# A minibinder against an Rrf2 family regulator

A leucine flanked by two phenylalanines stands out from a helix of the target, an Rrf2 family transcriptional regulator from a Candidatus Magasanikbacteria bacterium. Lysines and an arginine follow it along the chain, and a strand bearing a tyrosine lies nearby.

Target sequence: MLQINKQVDYALQLMLALSDLEKGEYLSLGTFAKTHHISFLFLQKIATKLRKSALISAKKGVNGGYYLVDLPKAISFKHILEAIEGSYTPVSCISRESSCALATMCKTQSIFSIIQKDIIFSMEKYTLAYMRRLRTK

Starting minibinder, 76 residues: GQLSLEEALQRQYEELPESIRRQYEREPGEPEPNTPAGKLDRLTERMIDSDDEDDIASARAEFQAYGDYLAEQAAQ

A model of the two together, with the target as the first chain:
Amino acid sequence: MLQINKQVDYALQLMLALSDLEKGEYLSLGTFAKTHHISFLFLQKIATKLRKSALISAKKGVNGGYYLVDLPKAISFKHILEAIEGSYTPVSCISRESSCALATMCKTQSIFSIIQKDIIFSMEKYTLAYMRRLRTK
Amino acid sequence: GQLSLEEALQRQYEELPESIRRQYEREPGEPEPNTPAGKLDRLTERMIDSDDEDDIASARAEFQAYGDYLAEQAAQ
């Protein structure tokens, strides 16, 4: 069964909070950490990964904070997951383009590749805007 | 002990001088590399992202030692 690790879970919570901001508003990471009972150092590292992937940006200064780089409808769960976990490659044989000696024996590899591709495609459908609407309450 | 990584990070962070914590929390984005926050941030990255248990242990020890140094400086 697929599991979402703690970093991805916190990243999604942070991205959803950012999507709720009005134009010109900024999110304080320290306040978010306190409100959600998340380690500030852990959150700082998550925010760095999201910023390096160009999903969020920071306005410097005491009145600054974090904000989304793009509209929520342009940011997907796949983008968030890749920022935290790195790029998804369906299978090693396909990604490497090597002469795979096992290619003729890897009938199940094509099935796994199809399944992985469908999973990745599903992640792309879940934009931040859509996920915001899916939250209960 | 058997604290999770997140719990261990939080405990080490709470041992830092309050002035350092507030400065770190007030400045969004990556800290400047040649500041206390910048050094702590690089050590935190090693603790979270390293694949080498010896490097993680070294980074944790370095974080503790630097935190103790900062606390001594704040007490003067």
């Amino acid at each position: 069964m697929l599991q979402i690790n703690k970093q991805v879970d916190y990243a999604l919570q942070l991205m959803l909070a950012l999507s709720d901001l009005e134009k010109g508003e900024y999110l304080s990471l320290g306040t978010f950490a306190k409100t959600h009972h998340i380690s500030f150092l852990f959150l700082q590292k998550i925010a760095t990964k999201l910023r390096k992937s160009a999903l969020i940006s920071a306005k410097k200064g005491v009145n600054g904070g974090y904000y989304l780089v793009d509209l929520p409808k342009a940011i997907s769960f796949k983008h968030i997951l890749e920022a935290i976990e790195g790029s998804y490659t369906p299978v090693s044989c396909i990604s490497r383009e090597s002469s795979c000696a096992l290619a003729t024996m890897c009938k199940t590899q094509s099935i796994f590749s199809i399944i992985q591709k469908d999973i990745i495609f599903s992640m792309e459908k879940y934009t931040l805007a859509y996920m915001r609407r899916l939250r209960t309450k | 002990g058997q604290l999770s990584l997140e719990e261990a990070l939080q405990r080490q962070y709470e041992e830092l001088p309050e002035s350092i914590r507030r400065q770190y929390e007030r400045e969004p984005g990556e800290p400047e590399p040649n500041t206390p926050a910048g050094k702590l941030d690089r050590l935190t990255e090693r603790m979270i992202d390293s694949d080498d248990e010896d490097d993680i242990a070294s980074a944790r020890a370095e974080f503790q030692a630097y935190g103790d140094y900062l606390a001594e400086q704040a007490a003067q």

No experiment stands behind the structures or binding outcomes described here; all are predictions. A script chose the substitutions, making each variant from the best design so far, which I call the baseline.

In the starting model, that leucine, target L41, met binder Y13, Y24, T44 and F63. Binder helix 1 lay against target S39 through F42, and helix 2 reached target F40 and Q44. The loop after helix 2 crossed target G65 and Y66, while acidic side chains on helix 3 paired with target K45 and K49.

## The loop and the surrounding helices

Carrying P28→W, the binder was predicted to bind far worse than the baseline. The loop proline had rested on target G65 and Y66, and tryptophan spread further, to A58, K60 and G64. However, binder G29 lost its backbone hydrogen bonds to target Q44 and Y66, and binder E25 left target G30. In this setting, accommodating the large ring may have cost more than its added surface returned.

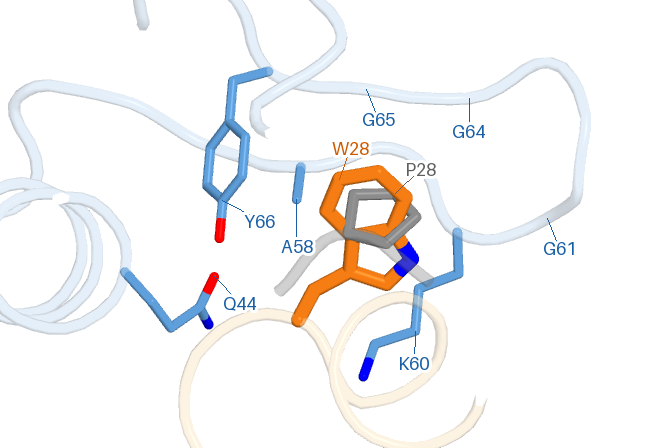
P28→W beside target A58, K60, G65 and Y66, with the old side chain gray, the new one orange and target residues blue. Throughout, dashed lines are the polar contacts of just the one model drawn; the text counts only contacts that most of the models share.

The E6→N/G29→K/E45→Y variant was dropped, with far weaker predicted binding. In the baseline, binder E6 formed a salt bridge with target K6, G29 bonded through the backbone to target Q44 and Y66, and E45 paired with target K45. The variant could not be placed reliably, so I could not apportion the damage.

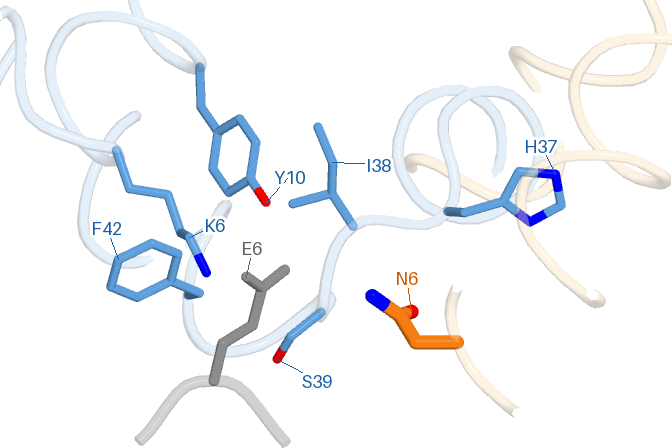
E6→N near target K6, Y10, S39 and F42, with the variant laid onto the earlier design's pose.

Next came the binder carrying G29→T/E45→F/F63→E, which was computed to fall far short of the baseline. No dependable pose emerged. The substitutions replaced a flexible loop glycine, removed an acidic partner of target K45, and put a charge where helix 4 had touched target L41. Any of these could have hurt.

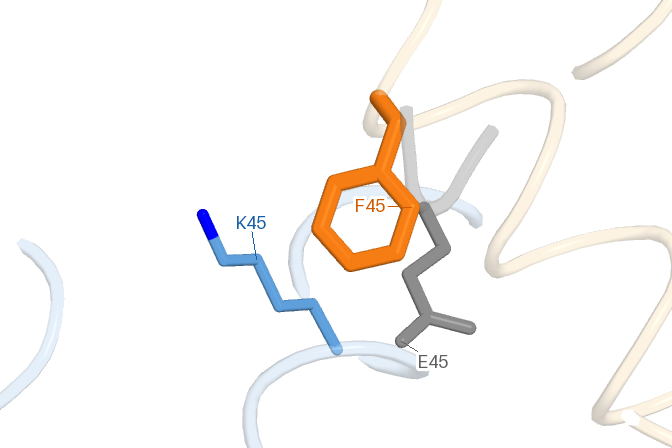
Binder substitution E45→F beside target K45.

## Helix 2 and the adjoining loop

With Y24→M, the binder was predicted to bind better, and this became the baseline. The helix 2 tyrosine had contacted target F40, L41 and Q44. Methionine kept only F40, and the backbone bond from binder G29 to target Q44 disappeared too. These losses do not explain a gain, although a flexible, nonpolar chain may have fitted beside F40 more easily than a rigid phenol.

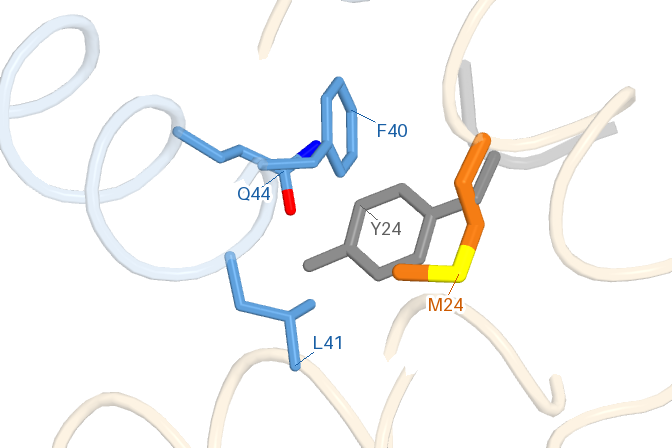
Y24→M beside target F40, L41 and Q44.

The P28→E variant was discarded, its modelled binding far worse. Proline in this baseline lay against target A58, G65 and Y66, whereas glutamate only grazed target S28, L29, A58, K60 and Y66. Binder M24 also came away from target F40. A carboxylate is costly to take out of water, and this largely nonpolar patch probably offered little in return.

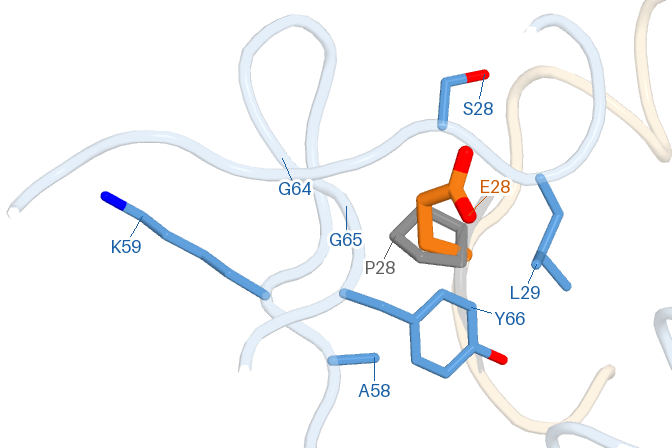
P28→E near target S28, L29, A58, G65 and Y66.

## Helix 1 and its neighbours at the hydrophobic patch

The binder carrying Y13→F matched the baseline in predicted binding, so the tyrosine stayed. Either ring lay against target F40 and L41, and binder Q10 gained a hydrogen bond to the target F40 backbone without evident benefit. The ring, rather than its hydroxyl, appeared to do the work at this helix 1 position.

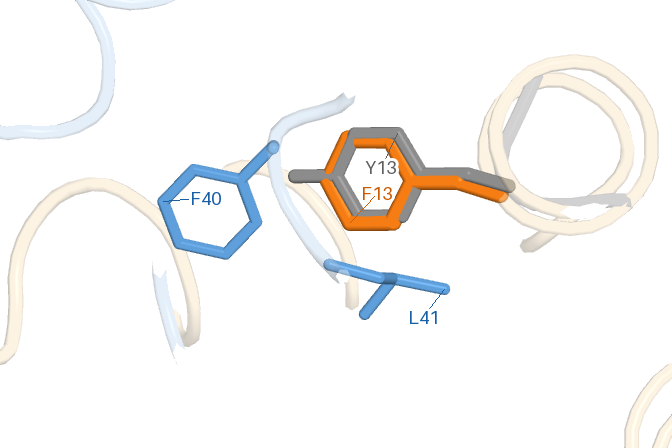
Y13→F against target F40 and L41.

Carrying Q10→H/P28→E/D41→Q, the binder was expected to bind far worse than the baseline. It had no trustworthy pose. Previously, binder Q10 had touched target S39, P28 had covered the patch around target Y66, and D41 had formed a salt bridge with target K45. P28→E had been damaging alone and may have sufficed here, leaving the other substitutions unjudged.

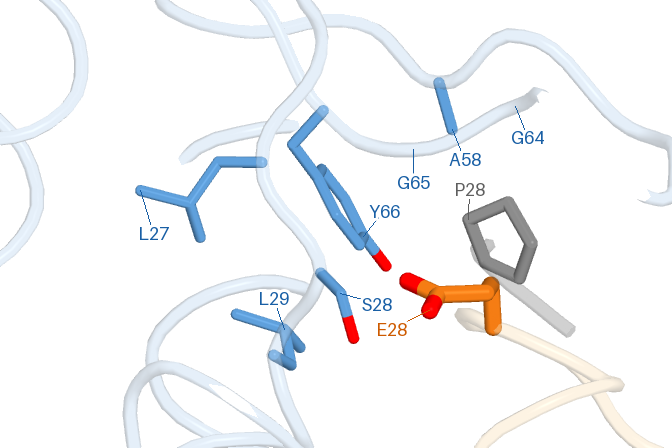
P28→E among target L27, S28, L29, A58 and Y66.

The L9→V variant brought neither gain nor loss in predicted binding and was not kept. Valine in helix 1 still reached target L41 and F42, as leucine had, and binder Q10 added a hydrogen bond to target S39. A smaller aliphatic side chain was apparently enough.

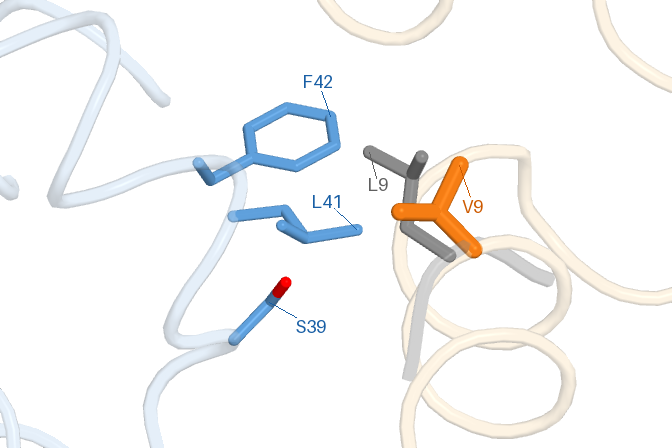
L9→V beside target S39, L41 and F42.

Then came E6→L/G29→I/I48→F, which underperformed the baseline in computed binding by a wide margin. Binder L6 kept target F42 but gave up the salt bridge to target K6 and the hydrogen bond to Y10. Binder I29 touched target R51 and Y66 in place of glycine's backbone bond to Y66, while binder F48 met target F42 and K45 as isoleucine had. Elsewhere, binder L9 and Q10 lost target F42 and S39, respectively. Trading polar bonds for bulk may have unsettled the fit, but no substitution was isolated.

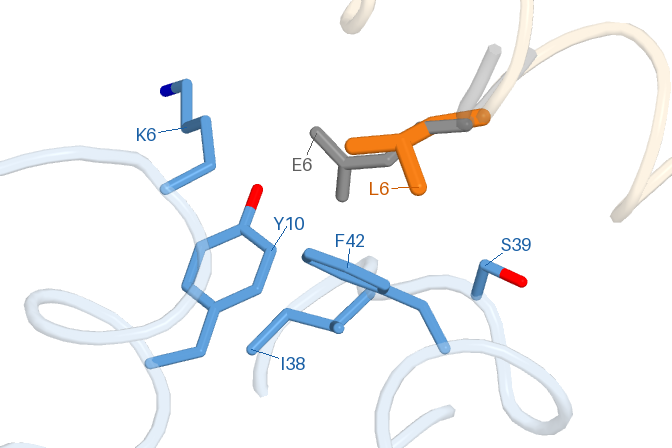
E6→L near target K6, Y10, S39 and F42.

With L9→Y, the binder was predicted to bind far worse than the baseline. Tyrosine retained target F42 but lost L41, and binder E25 lost its salt bridge to target K34. New hydrogen bonds from binder Q10 and D41 did not compensate. Since valine had been tolerated, I suspect the space suited a compact aliphatic group better than a long ring with a polar tip.

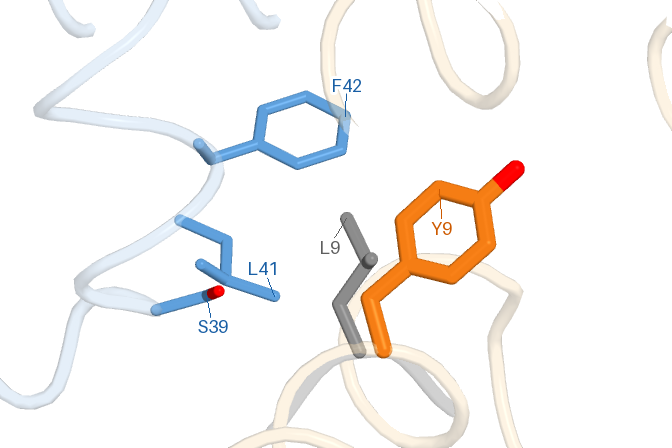
L9→Y beside target S39, L41 and F42.

## Helix 2 opposite target F40

The E25→M variant was dropped for weaker predicted binding. Glutamate had touched target G30 and F40 while pairing with K34, and methionine kept only F40. Binder M24 shifted from target F40 to L41, and binder E30 lost its salt bridge to target R51. The acid was plausibly useful both for its charge and for positioning this stretch of the binder.

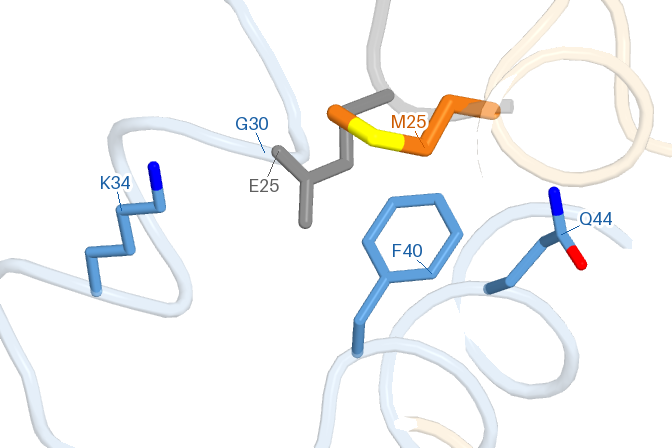
E25→M among target G30, K34, F40 and Q44.

The binder carrying M24→E fell far below the baseline in modelled binding. Methionine had lain against target F40, but with glutamate no convincing complex formed. The likely difficulty was bringing a charge up against a hydrophobic surface.

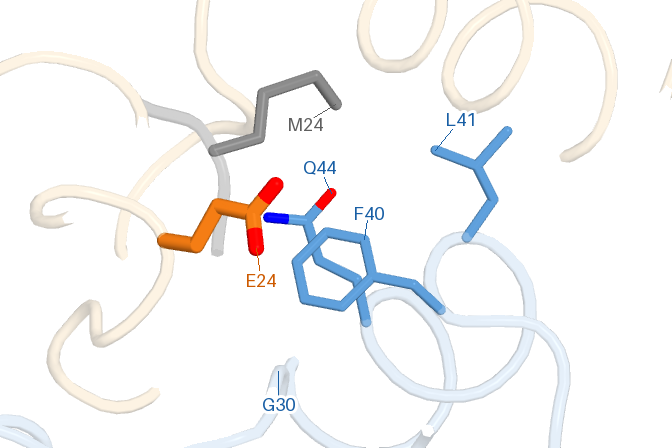
M24→E near target F40, L41 and Q44, with the variant laid onto the earlier design's pose.

Carrying M24→F/G29→V/T44→A, the binder was predicted to bind far worse, and its placement was uncertain. The baseline had used binder M24 against target F40, G29 for a backbone bond to target Y66, and T44 against target L41 and K45. A stiffer ring, a restricted loop or lost helix 3 packing could each have contributed.

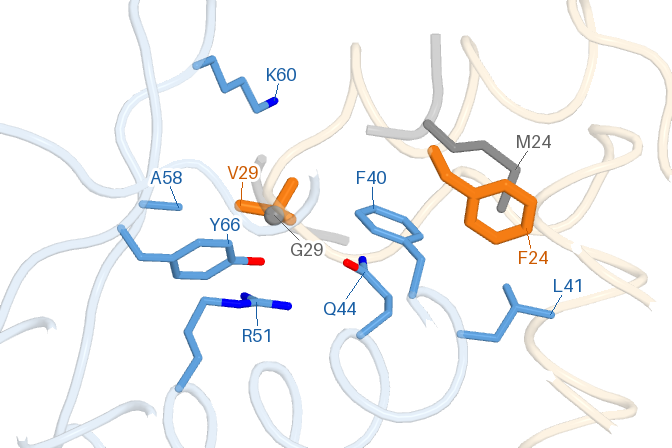
G29→V and M24→F with target F40, L41, Q44, R51 and Y66.

## The start of helix 1

The E6→N variant was a keeper, with better predicted binding, and became the baseline. Asparagine gave up the salt bridge to target K6 and the hydrogen bond to Y10, but stayed against Y10 and F42 and bonded to the backbone of target H37 and S39. Binder L5 now reached target F42, and binder D49 bonded to target Q7.

An amide can both donate and accept hydrogen bonds, which probably suited the backbone of this target loop. The same substitution had appeared in E6→N/G29→K/E45→Y, where the combined result gave no sign of its value.

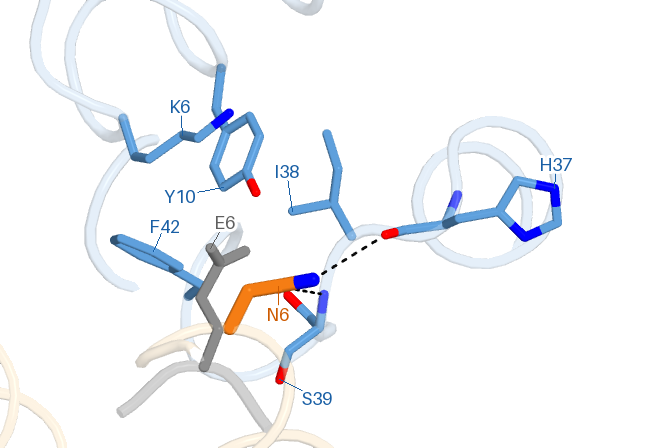
E6→N beside target K6, Y10, H37, S39 and F42.

## Around the junction of helix 2 and the loop

P28→W came up again on this baseline, and underperformed it in predicted binding. Tryptophan added target A58 and K60 to proline's contacts with G65 and Y66, and made a backbone hydrogen bond to target R51. Meanwhile, binder M24 moved from target F40 toward L41 and Q44, and binder L5 and N6 both lost target F42. The local gain may have been paid for at helix 1.

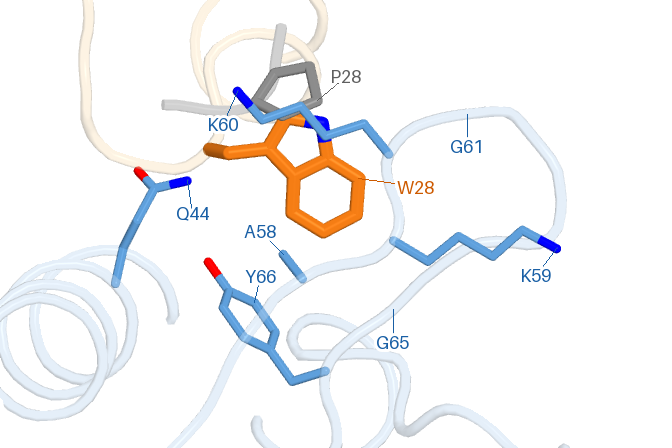
P28→W near target A58, K60, G65 and Y66, with the old binder laid onto the new pose.

With M24→Q, the binder was computed to bind far worse than the baseline. No reliable pose showed what became of the contact with target F40. Glutamine is uncharged and close to methionine in size, so this result, together with that for glutamate, suggested that a flexible polar chain was a poor substitute here even without a charge.

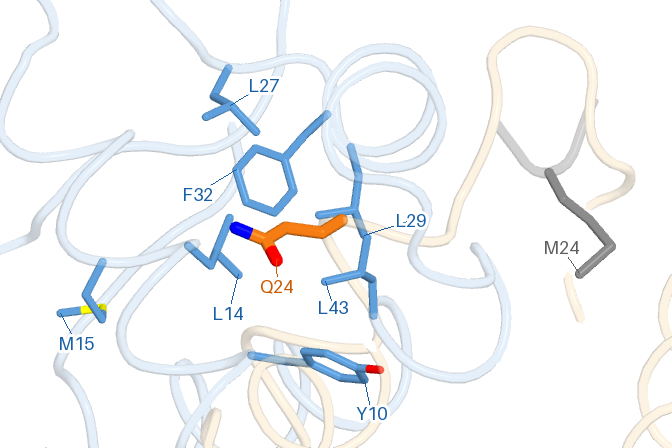
M24→Q with target Y10, L14, L29, F32 and L43, the variant laid onto the earlier design's pose.

The Q12→L/E27→S/P28→W variant was kept as the new baseline, with stronger predicted binding. Binder position 12 made no steady target contact before or after, and S27 only brushed target Q44, where E27 had had no lasting partner. Binder W28 again covered target A58, K60, G65 and Y66 and made its backbone bond to R51. Binder M24 exchanged target F40 for L41 and a backbone bond to Q44, L9 gained target L41, and E25 lost target G30 and K34.

Tryptophan alone had done worse on the same baseline, so one or both companions made the difference. Binder L5 kept target F42 this time, but the contacts did not reveal how the companions helped.

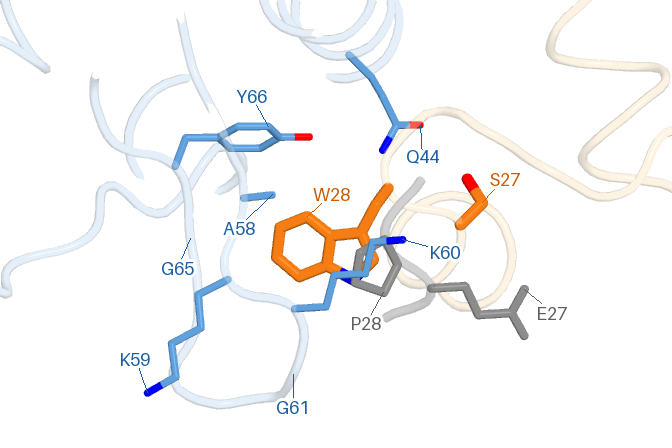
P28→W and E27→S near target Q44, A58, K60 and Y66, with the old binder laid onto the new pose.

The binder carrying M24→V was predicted to bind about as well as the baseline, and methionine was retained. Valine kept the backbone bond to target Q44 and touched F40 instead of L41, while binder L9 also lost target L41. Apparently a smaller nonpolar side chain could serve here, leaning on a neighbouring part of the same patch.

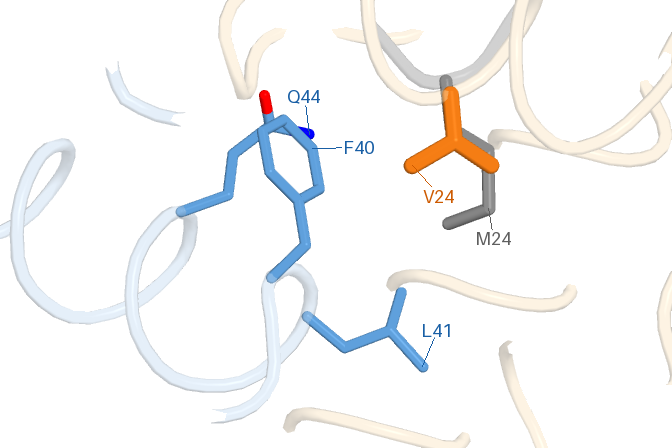
M24→V beside target F40, L41 and Q44.

## The whole interface

The best design carried E6→N/Q12→L/Y24→M/E27→S/P28→W. It was predicted to bind far better than the starting design, and its interface was modelled with confidence.

Final sequence: GQLSLNEALQRLYEELPESIRRQMERSWGEPEPNTPAGKLDRLTERMIDSDDEDDIASARAEFQAYGDYLAEQAAQ

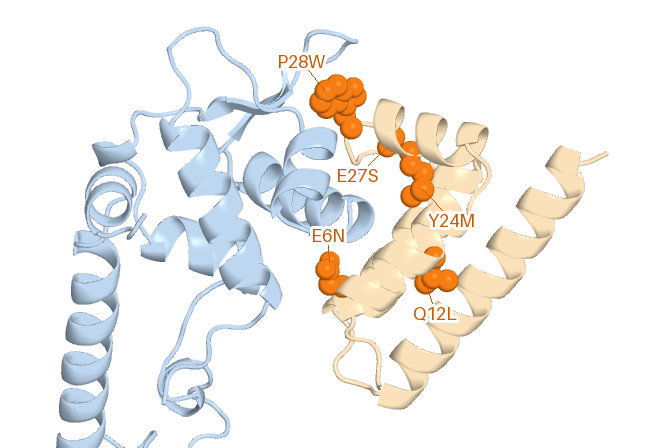
The final complex, with the target pale blue, the binder pale orange and side chains that differ from the start as orange spheres.

The predictions favored a nonpolar cover over target F40, L41 and F42, supplied by binder L5, L9, Y13, M24, T44, I48 and F63. Position 9 accepted leucine or valine but not tyrosine, and position 13 accepted either aromatic ring tried. Position 24 did best with methionine or valine, less well with tyrosine, and very poorly with glutamate or glutamine.

Around that core, the models favored asparagine at binder position 6, bonding to the backbone of target H37 and S39, and glutamate over methionine at position 25. The best design also faced target R51 with E30, target K45 with D41 and E45, and target K49 with D49, although none of those pairings was tested by a single substitution.

Over target A58 and Y66, the predictions favored proline at binder position 28, or tryptophan when accompanied by Q12→L/E27→S. They argued against glutamate there, and against tryptophan alone despite its broader contact. Glycine remained the safest choice at position 29, since every variant replacing it fared far worse, though always with other substitutions present.